# Fitting a helical minibinder to MoaE

The chemical problem at this site on MoaE, a molybdenum cofactor biosynthesis protein from the TACK group of archaea, was how to cover aromatic and aliphatic side chains while accommodating the charges among them. The binder was a helical miniprotein of 90 residues.

Target sequence: MRKQANRGVHASIIKDELDVRQIVNEMISQGEEEGALVMFLGFVKGMVNGIKVMKLKFEAYEPLASNKLAEIVRQESKEVKDIRVYHRVGELKPNDPIIYIFVSAKNRHTAFETAKRVLERVKHEVPIFKLEIREDGEYWVVGDNKRVKRSKLGNDDH

Starting binder sequence: DYIKRYEKLDKIFKKMKKEVKEIVELLEDSEDEEVKKDLETLSKLQLYADGRMKILKKNPDDDKLYKLTVNNIDIQYGLAQLMKEEHDNQ

A model of the two together, with the target as the first chain:
Amino acid sequence: MRKQANRGVHASIIKDELDVRQIVNEMISQGEEEGALVMFLGFVKGMVNGIKVMKLKFEAYEPLASNKLAEIVRQESKEVKDIRVYHRVGELKPNDPIIYIFVSAKNRHTAFETAKRVLERVKHEVPIFKLEIREDGEYWVVGDNKRVKRSKLGNDDH
Amino acid sequence: DYIKRYEKLDKIFKKMKKEVKEIVELLEDSEDEEVKKDLETLSKLQLYADGRMKILKKNPDDDKLYKLTVNNIDIQYGLAQLMKEEHDNQ
Repeated sequence: MRKQANRGVHASIIKDELDVRQIVNEMISQGEEEGALVMFLGFVKGMVNGIKVMKLKFEAYEPLASNKLAEIVRQESKEVKDIRVYHRVGELKPNDPIIYIFVSAKNRHTAFETAKRVLERVKHEVPIFKLEIREDGEYWVVGDNKRVKRSKLGNDDH
Repeated sequence: DYIKRYEKLDKIFKKMKKEVKEIVELLEDSEDEEVKKDLETLSKLQLYADGRMKILKKNPDDDKLYKLTVNNIDIQYGLAQLMKEEHDNQ
């Protein structure tokens, strides 16, 4: 039986780009004492250490990835009015958005600190696998930007 | 034959799991904070791979799950090997 951990929580694994303006307007319209909204937008770099990035491929380990996202938002929402977190999966090209984090809070300090903390928790706690496809090869990006060259485990894929 | 595909992957997984365990034992007492973080990452990857292999055993014809499981194992083994190389070069 599916847990109801995700009900009423704005946290999900998504495929498509978001309408950022719509989300911002919704969060502002719901505020009463709130006066700060912070958005972090992560997007695909075109170059890494002087090497051209061709694309990224993201995979989520479901249902754990979605449950972890919801858990983070629920826990961090005890300190702020509204948090929304969305992470894309699939193949993404340079300049495509990857992750959206929105935090609405009473003051700017809380909004910034919460956004930073949420981002770090998502990167370390949510099982999303990132494959970086560069001109010189394919690399798994693990932990704090450690790159592990993709092996030929099983059969050759390329 | 999907059952053979699963059995081949399971054999590879068990061999790599043993090799990863040896690397973990080599490094488990390290006081280096980067090594400690990498060991935690390996532990999570092993947990995920174990779970996926169990589901794949019951669903050997699930191509998407198979590819995800292969990727999980590849990451796990690759990270462990990199950790060993970094240790051996100190």

The binder's second and third helices lay against the target's Tyr61, Pro127, Phe129 and Trp140, with salt bridges to its Asp144 and Lys146, while the first helix reached its Leu153. Each mutant was built on the baseline, the best design so far, and compared with it. All structures and binding effects were computed with a model, and none was measured.

## Glutamate 86 to aspartate

The binder's Glu86, in the third helix, formed a salt bridge with the target's Lys146. Shortening it to aspartate was predicted to be strongly deleterious, and the baseline stood. The model could not place the mutant reliably. Aspartate keeps the charge but loses a methylene, so it may have fallen short of the lysine.

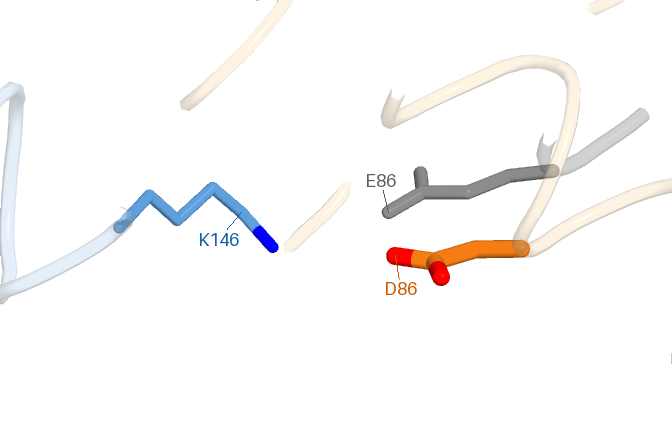
Glutamate 86 to aspartate near the target's Lys146, with the old side chain gray, the new one orange and target residues blue. In every panel, a dashed line is a polar contact in that particular model; the text goes by what most predictions agree on, which may be fewer bonds.

## Methionine 16 to asparagine, arginine 52 to valine, asparagine 71 to serine and isoleucine 75 to histidine

The binder's Met16 touched the target's Leu153, and its Arg52 the target's Tyr61. Its Asn71 hydrogen-bonded to the target's Glu59 and Arg150, and its Ile75 rested on the target's Phe129 and Trp140. With all four replaced, the mutant ranked far lower and was dropped. No dependable complex emerged. Polar groups at formerly hydrophobic contacts may have been costly, but no single mutation could be blamed.

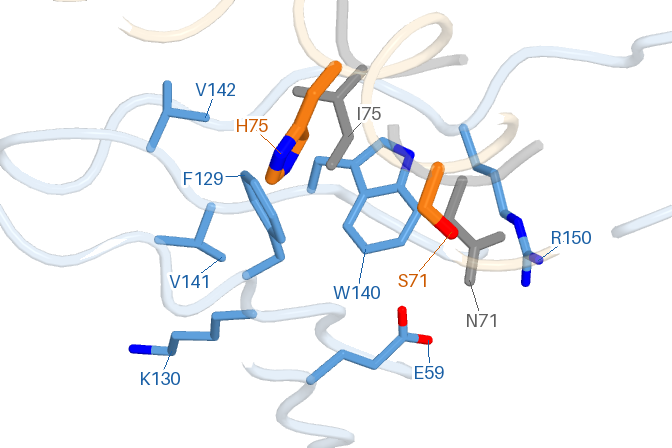
Isoleucine 75 to histidine and asparagine 71 to serine, with the target's Glu59, Phe129, Trp140 and Arg150.

## Isoleucine 75 to phenylalanine

Here only the binder's Ile75, set against the target's Phe129 and Trp140, was changed. The phenylalanine mutant was much less likely to bind, by the model, and was discarded. Its position on the target was uncertain. Since phenylalanine is also hydrophobic, the site probably demanded a particular shape.

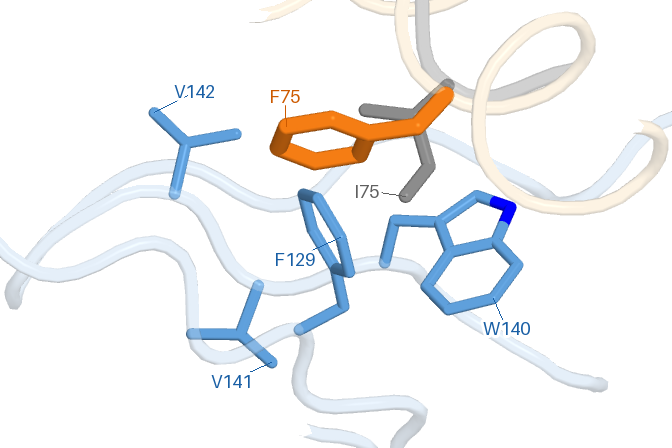
Isoleucine 75 to phenylalanine, with the target's Phe129, Trp140 and Val142.

## Lysine 44 to arginine and leucine 82 to aspartate

The binder's Lys44 hydrogen-bonded to the backbone of the target's His124, and its Leu82 leaned on the target's Lys146. Together the mutations were predicted to be neutral, leaving the baseline unchanged. Arginine preserved the hydrogen bond. Aspartate only grazed the target's Lys146, Arg147 and Val148, and the binder's Glu34 lost its salt bridge to that lysine. These weakened contacts were apparently dispensable, unless the arginine compensated.

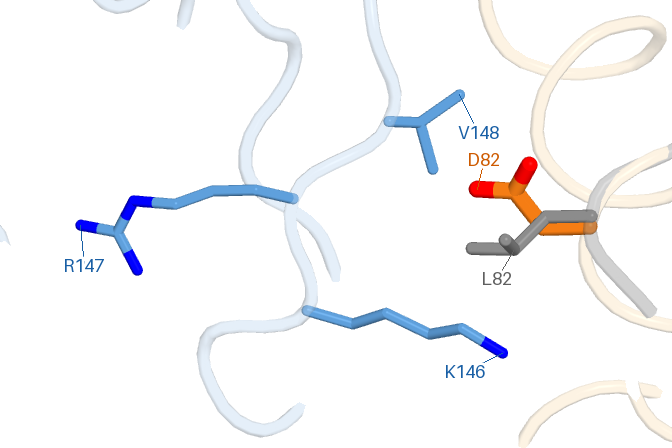
Leucine 82 to aspartate, with the target's Lys146, Arg147 and Val148.

## Lysine 8 to phenylalanine

The binder's Lys8, in the first helix, had no lasting contact with the target. The predicted effect of phenylalanine was strongly negative, and it was not retained. The model found no trustworthy binding arrangement, a result the original contacts did not explain.

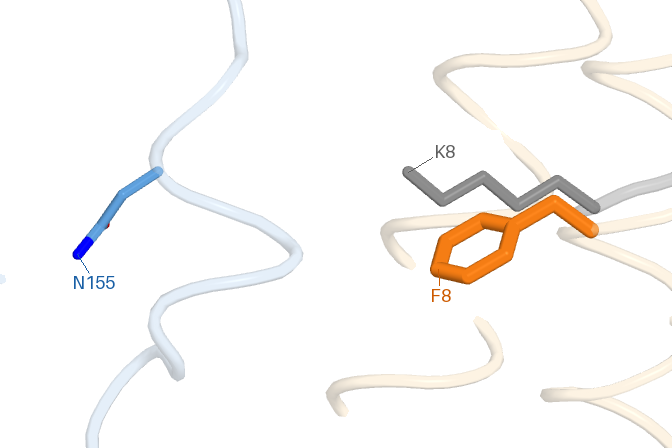
Lysine 8 to phenylalanine, with the target's Asn155.

## Tyrosine 48 to tryptophan and leucine 68 to phenylalanine

The binder's Tyr48, in the second helix, lay against the target's Tyr61, Leu64, Pro127 and Phe129. Its Leu68, in the third, touched the target's Glu59. The double mutant outperformed the baseline in silico and replaced it.

Trp48 kept the target's Tyr61, Pro127 and Phe129, while Phe68 extended beyond the target's Glu59 to its Ala60, Tyr61 and Phe129. The binder's Asn71 lost its hydrogen bond to the target's Arg150 and its packing against Glu59. Broader ring surfaces on this aromatic patch plausibly outweighed those losses, though neither mutation was tested alone.

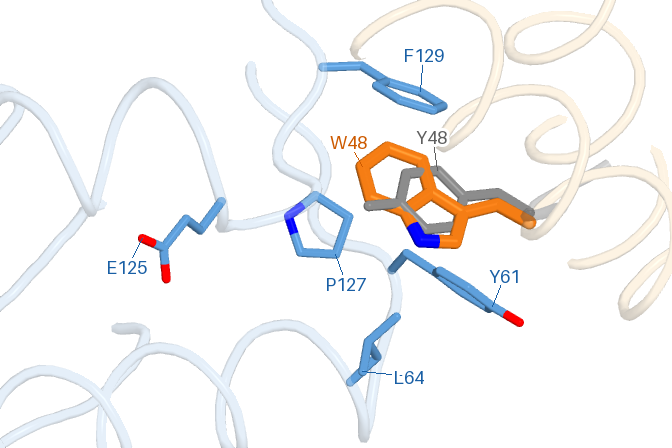
Tyrosine 48 to tryptophan, with the target's Tyr61, Leu64, Pro127 and Phe129.

## Lysine 37 to arginine

In this baseline, the binder's Lys37, in the second helix, only brushed the target's Asp144. The arginine mutant ranked about level and was not adopted. It did form a salt bridge with the aspartate, but such pairs often gain little when water competes for both charges.

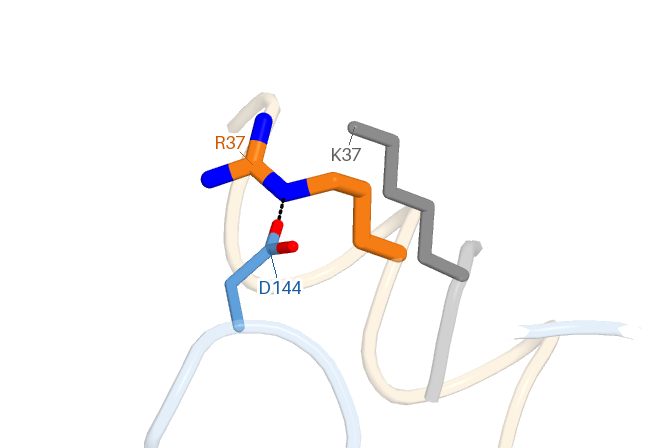
Lysine 37 to arginine, with the target's Asp144.

## Leucine 79 to phenylalanine

The binder's Leu79, in the third helix, contacted the target's Lys146 and Val148. Phenylalanine was predicted to be beneficial and entered the baseline. The ring kept both partners and reached the target's Val142, which the binder's Ile75 now touched too, although its Asp38 no longer packed against the target's Lys146. The larger side chain probably covered the valines and the lysine's hydrocarbon stem more fully.

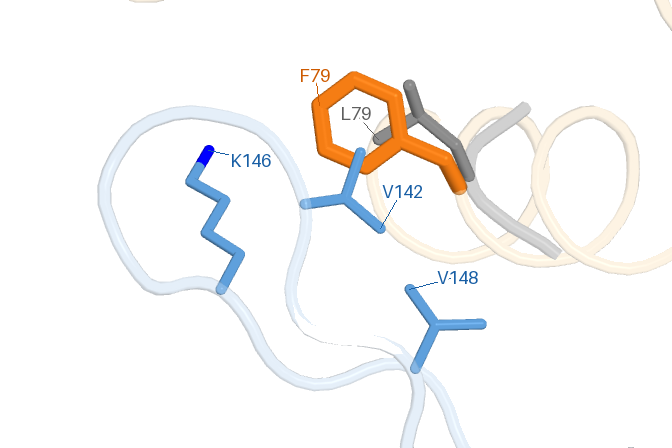
Leucine 79 to phenylalanine, with the target's Val142, Lys146 and Val148.

## Methionine 16 to phenylalanine

The binder's Met16, in the first helix, by now made no consistent target contact. With phenylalanine the predicted effect was negligible, so methionine stayed. The ring reached the target's Leu153, but the binder already contacted that leucine, perhaps leaving little to gain.

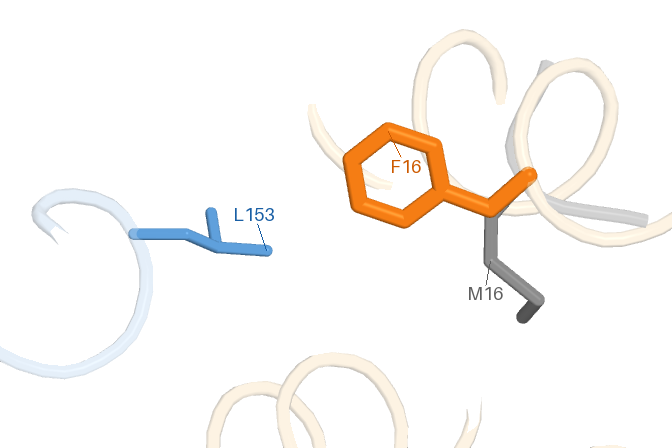
Methionine 16 to phenylalanine, with the target's Leu153.

## Leucine 9 to isoleucine, lysine 67 to serine, asparagine 71 to glutamine and glutamate 86 to aspartate

The binder's Leu9 and Lys67 had no regular partners on the target. Its Asn71 hydrogen-bonded to the target's Glu59 and touched Trp140, while its Glu86 paired with the target's Lys146. The mutant underperformed badly in silico and was set aside. Its contacts could not be assigned reliably. Aspartate 86 had been strongly deleterious alone and may have sufficed to cause this result.

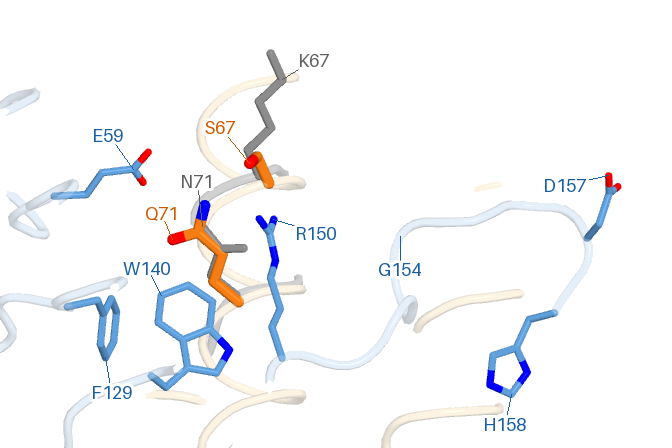
Asparagine 71 to glutamine and lysine 67 to serine, with the target's Glu59, Trp140 and Arg150.

## Tryptophan 48 to phenylalanine and asparagine 72 to tryptophan

The binder's Trp48 covered the target's Val126, Pro127 and Phe129, and its Asn72 also touched that phenylalanine. This mutant was less likely to bind, by the model, and the baseline held.

Phe48 met the target's Tyr61, Leu64 and Pro127, with a backbone hydrogen bond to Tyr61, but left Val126 and Phe129. Trp72 contacted the target's Tyr61, Pro127 and Phe129, and the binder's Asn71 regained its bond to the target's Arg150. Despite these additions, the large ring may have fitted less well from position 72 than from 48.

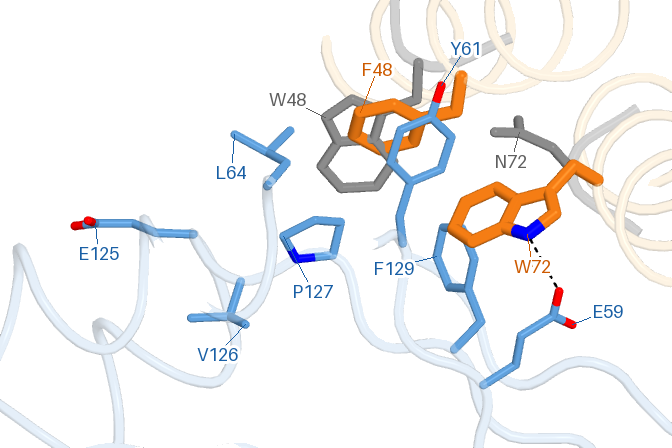
Tryptophan 48 to phenylalanine and asparagine 72 to tryptophan, with the target's Tyr61, Val126, Pro127 and Phe129.

## Arginine 52 to tyrosine

The binder's Arg52, in the second helix, lay against the target's Tyr61. The tyrosine mutant ranked lower and did not displace the baseline. Tyr52 kept the same partner, and the binder's Asn71 gained contact with the target's Phe129 but lost its hydrogen bond to Glu59. The salt bridge from the binder's Lys37 to the target's Asp144 also disappeared. In these surroundings, the ring may have shifted the interface without adding coverage itself.

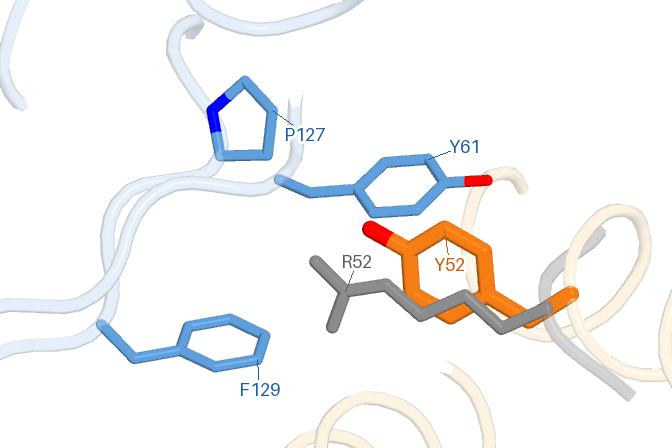
Arginine 52 to tyrosine, with the target's Tyr61, Pro127 and Phe129.

## Phenylalanine 79 to asparagine

The binder's Phe79 spanned the target's Val142, Lys146 and Val148. Asparagine was predicted to be severely deleterious and was rejected. No well-defined complex remained. A small polar amide would cover those hydrocarbon surfaces poorly, consistent with the predicted order of phenylalanine, then leucine, then asparagine.

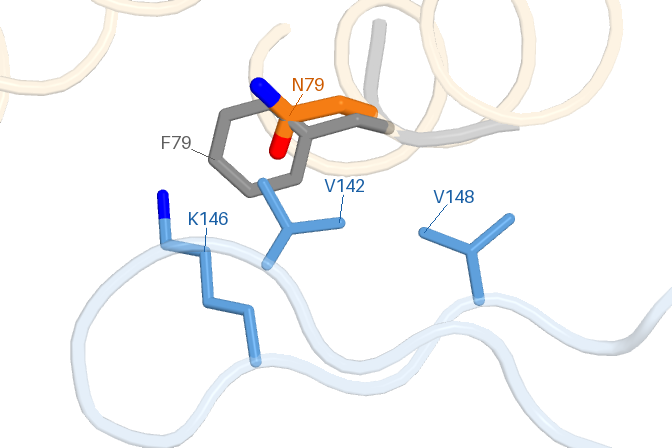
Phenylalanine 79 to asparagine, with the target's Val142, Lys146 and Val148.

## Aspartate 74 to asparagine

The binder's Asp74, in the third helix, hydrogen-bonded to the target's Trp140 and to the side chain and backbone of its Ser151. The predicted effect of asparagine was negative, so aspartate remained. Asn74 gave up that network for a bond to the backbone of the target's Leu153, while the binder's Glu34 gained packing against the target's Lys146. A carboxylate accepts hydrogen bonds at both oxygens, and the amide probably matched this cluster of donors less well.

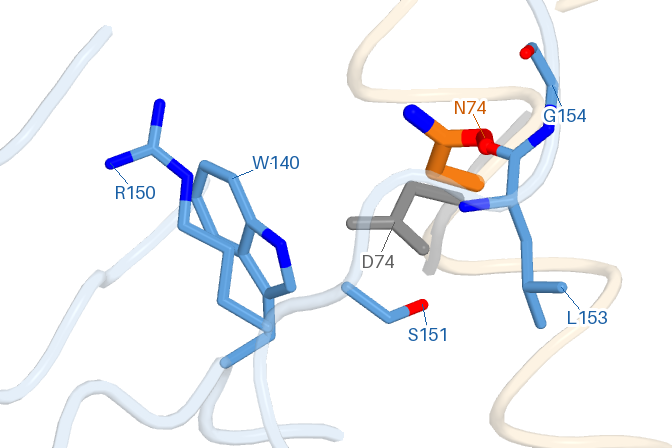
Aspartate 74 to asparagine, with the target's Trp140, Ser151 and Leu153.

## Lysine 44 to arginine, arginine 52 to lysine, asparagine 71 to valine and isoleucine 75 to leucine

The binder's Lys44 bonded to the backbone of the target's His124, and its Arg52 touched the target's Tyr61. Its Asn71 engaged the target's Glu59 and Trp140, and its Ile75 the target's Phe129, Trp140 and Val142. The mutant ranked far below the baseline and was abandoned. The model could not settle on its placement. Valine cannot hydrogen-bond through its side chain and leucine branches differently from isoleucine, so either may have contributed, but neither was isolated.

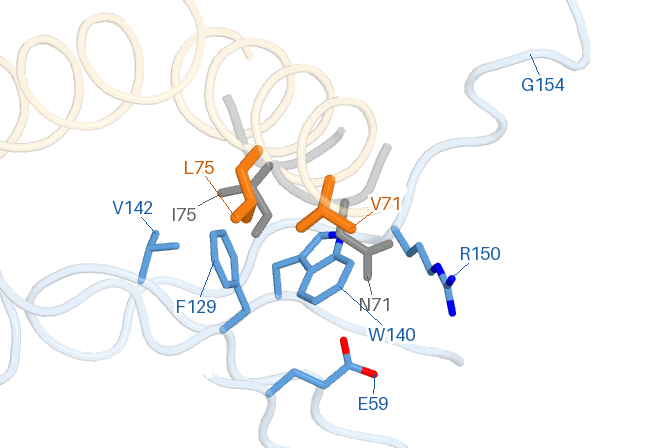
Isoleucine 75 to leucine and asparagine 71 to valine, with the target's Glu59, Phe129, Trp140 and Val142.

## Lysine 37 to arginine, arginine 52 to tyrosine, lysine 64 to glutamate and asparagine 72 to leucine

The binder's Lys37 paired with the target's Asp144, its Arg52 touched the target's Tyr61, and its Asn72 the target's Phe129. Its Lys64 had no persistent partner. This mutant was more likely to bind, by the model, and became the baseline.

Arg37 kept the salt bridge, Leu72 stayed on the target's Phe129, and Glu64 merely skimmed the target's Tyr61. Tyr52 now spread across the target's Tyr61, Leu64 and Pro127. The binder's Phe68 traded the target's Glu59 for Pro127, its Asp62 hydrogen-bonded to the target's Tyr61, and its Met16 regained the target's Leu153.

Alone, arginine 37 had been neutral and tyrosine 52 deleterious, so the gain probably involved position 64 or 72, or cooperation among the mutations. Leucine might have completed a hydrophobic cluster that accommodated the tyrosine.

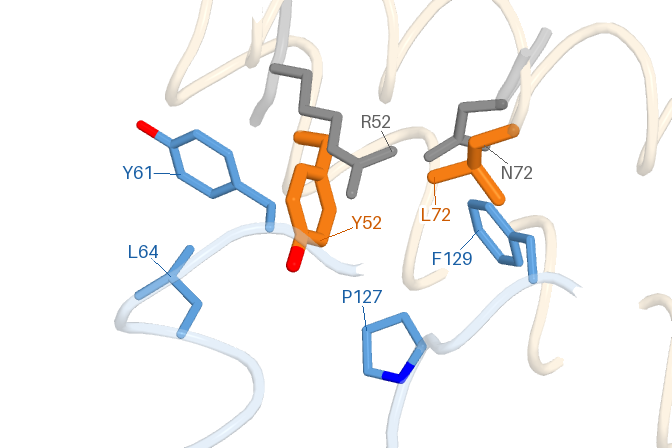
Arginine 52 to tyrosine and asparagine 72 to leucine, with the target's Tyr61, Leu64, Pro127 and Phe129.

## What the site asked of a binder

That mutant was the best design overall and far outperformed the start in silico, with a confidently modelled interface. It carried Arg37, Trp48, Tyr52, Glu64, Phe68, Leu72 and Phe79.

Final binder sequence: DYIKRYEKLDKIFKKMKKEVKEIVELLEDSEDEEVKRDLETLSKLQLWADGYMKILKKNPDDDELYKFTVNLIDIQYGFAQLMKEEHDNQ

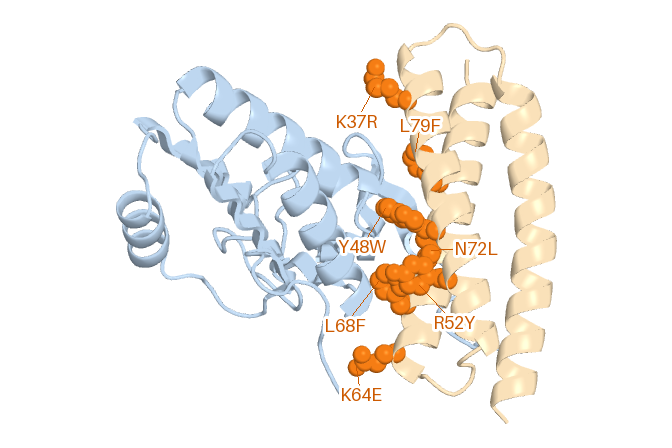
The final complex, with the target pale blue, the binder pale orange and side chains that differ from the start as orange spheres.

The predictions favored hydrophobic coverage of the target's Tyr61, Pro127 and Phe129, supplied by the binder's Trp48 and Phe68, with Tyr52 and Leu72 favored only as part of a combination. They also favored phenylalanine at binder position 79, over the target's Val142 and Val148, and isoleucine at 75, against its Phe129 and Trp140.

Among polar contacts, they favored the binder's Asp74 for the target's Trp140 and Ser151, and its Glu86 for the target's Lys146. Keeping the binder's Asn71 beside the target's Glu59 looked prudent, although it was never mutated alone. Arginine at 37 or phenylalanine at 16 added little by itself.

The changes to avoid, by the model, were a small polar residue at binder position 79, a bulky ring at 75, loss of the carboxylate at 74, a shorter acid at 86 and, for reasons unexplained, phenylalanine at 8.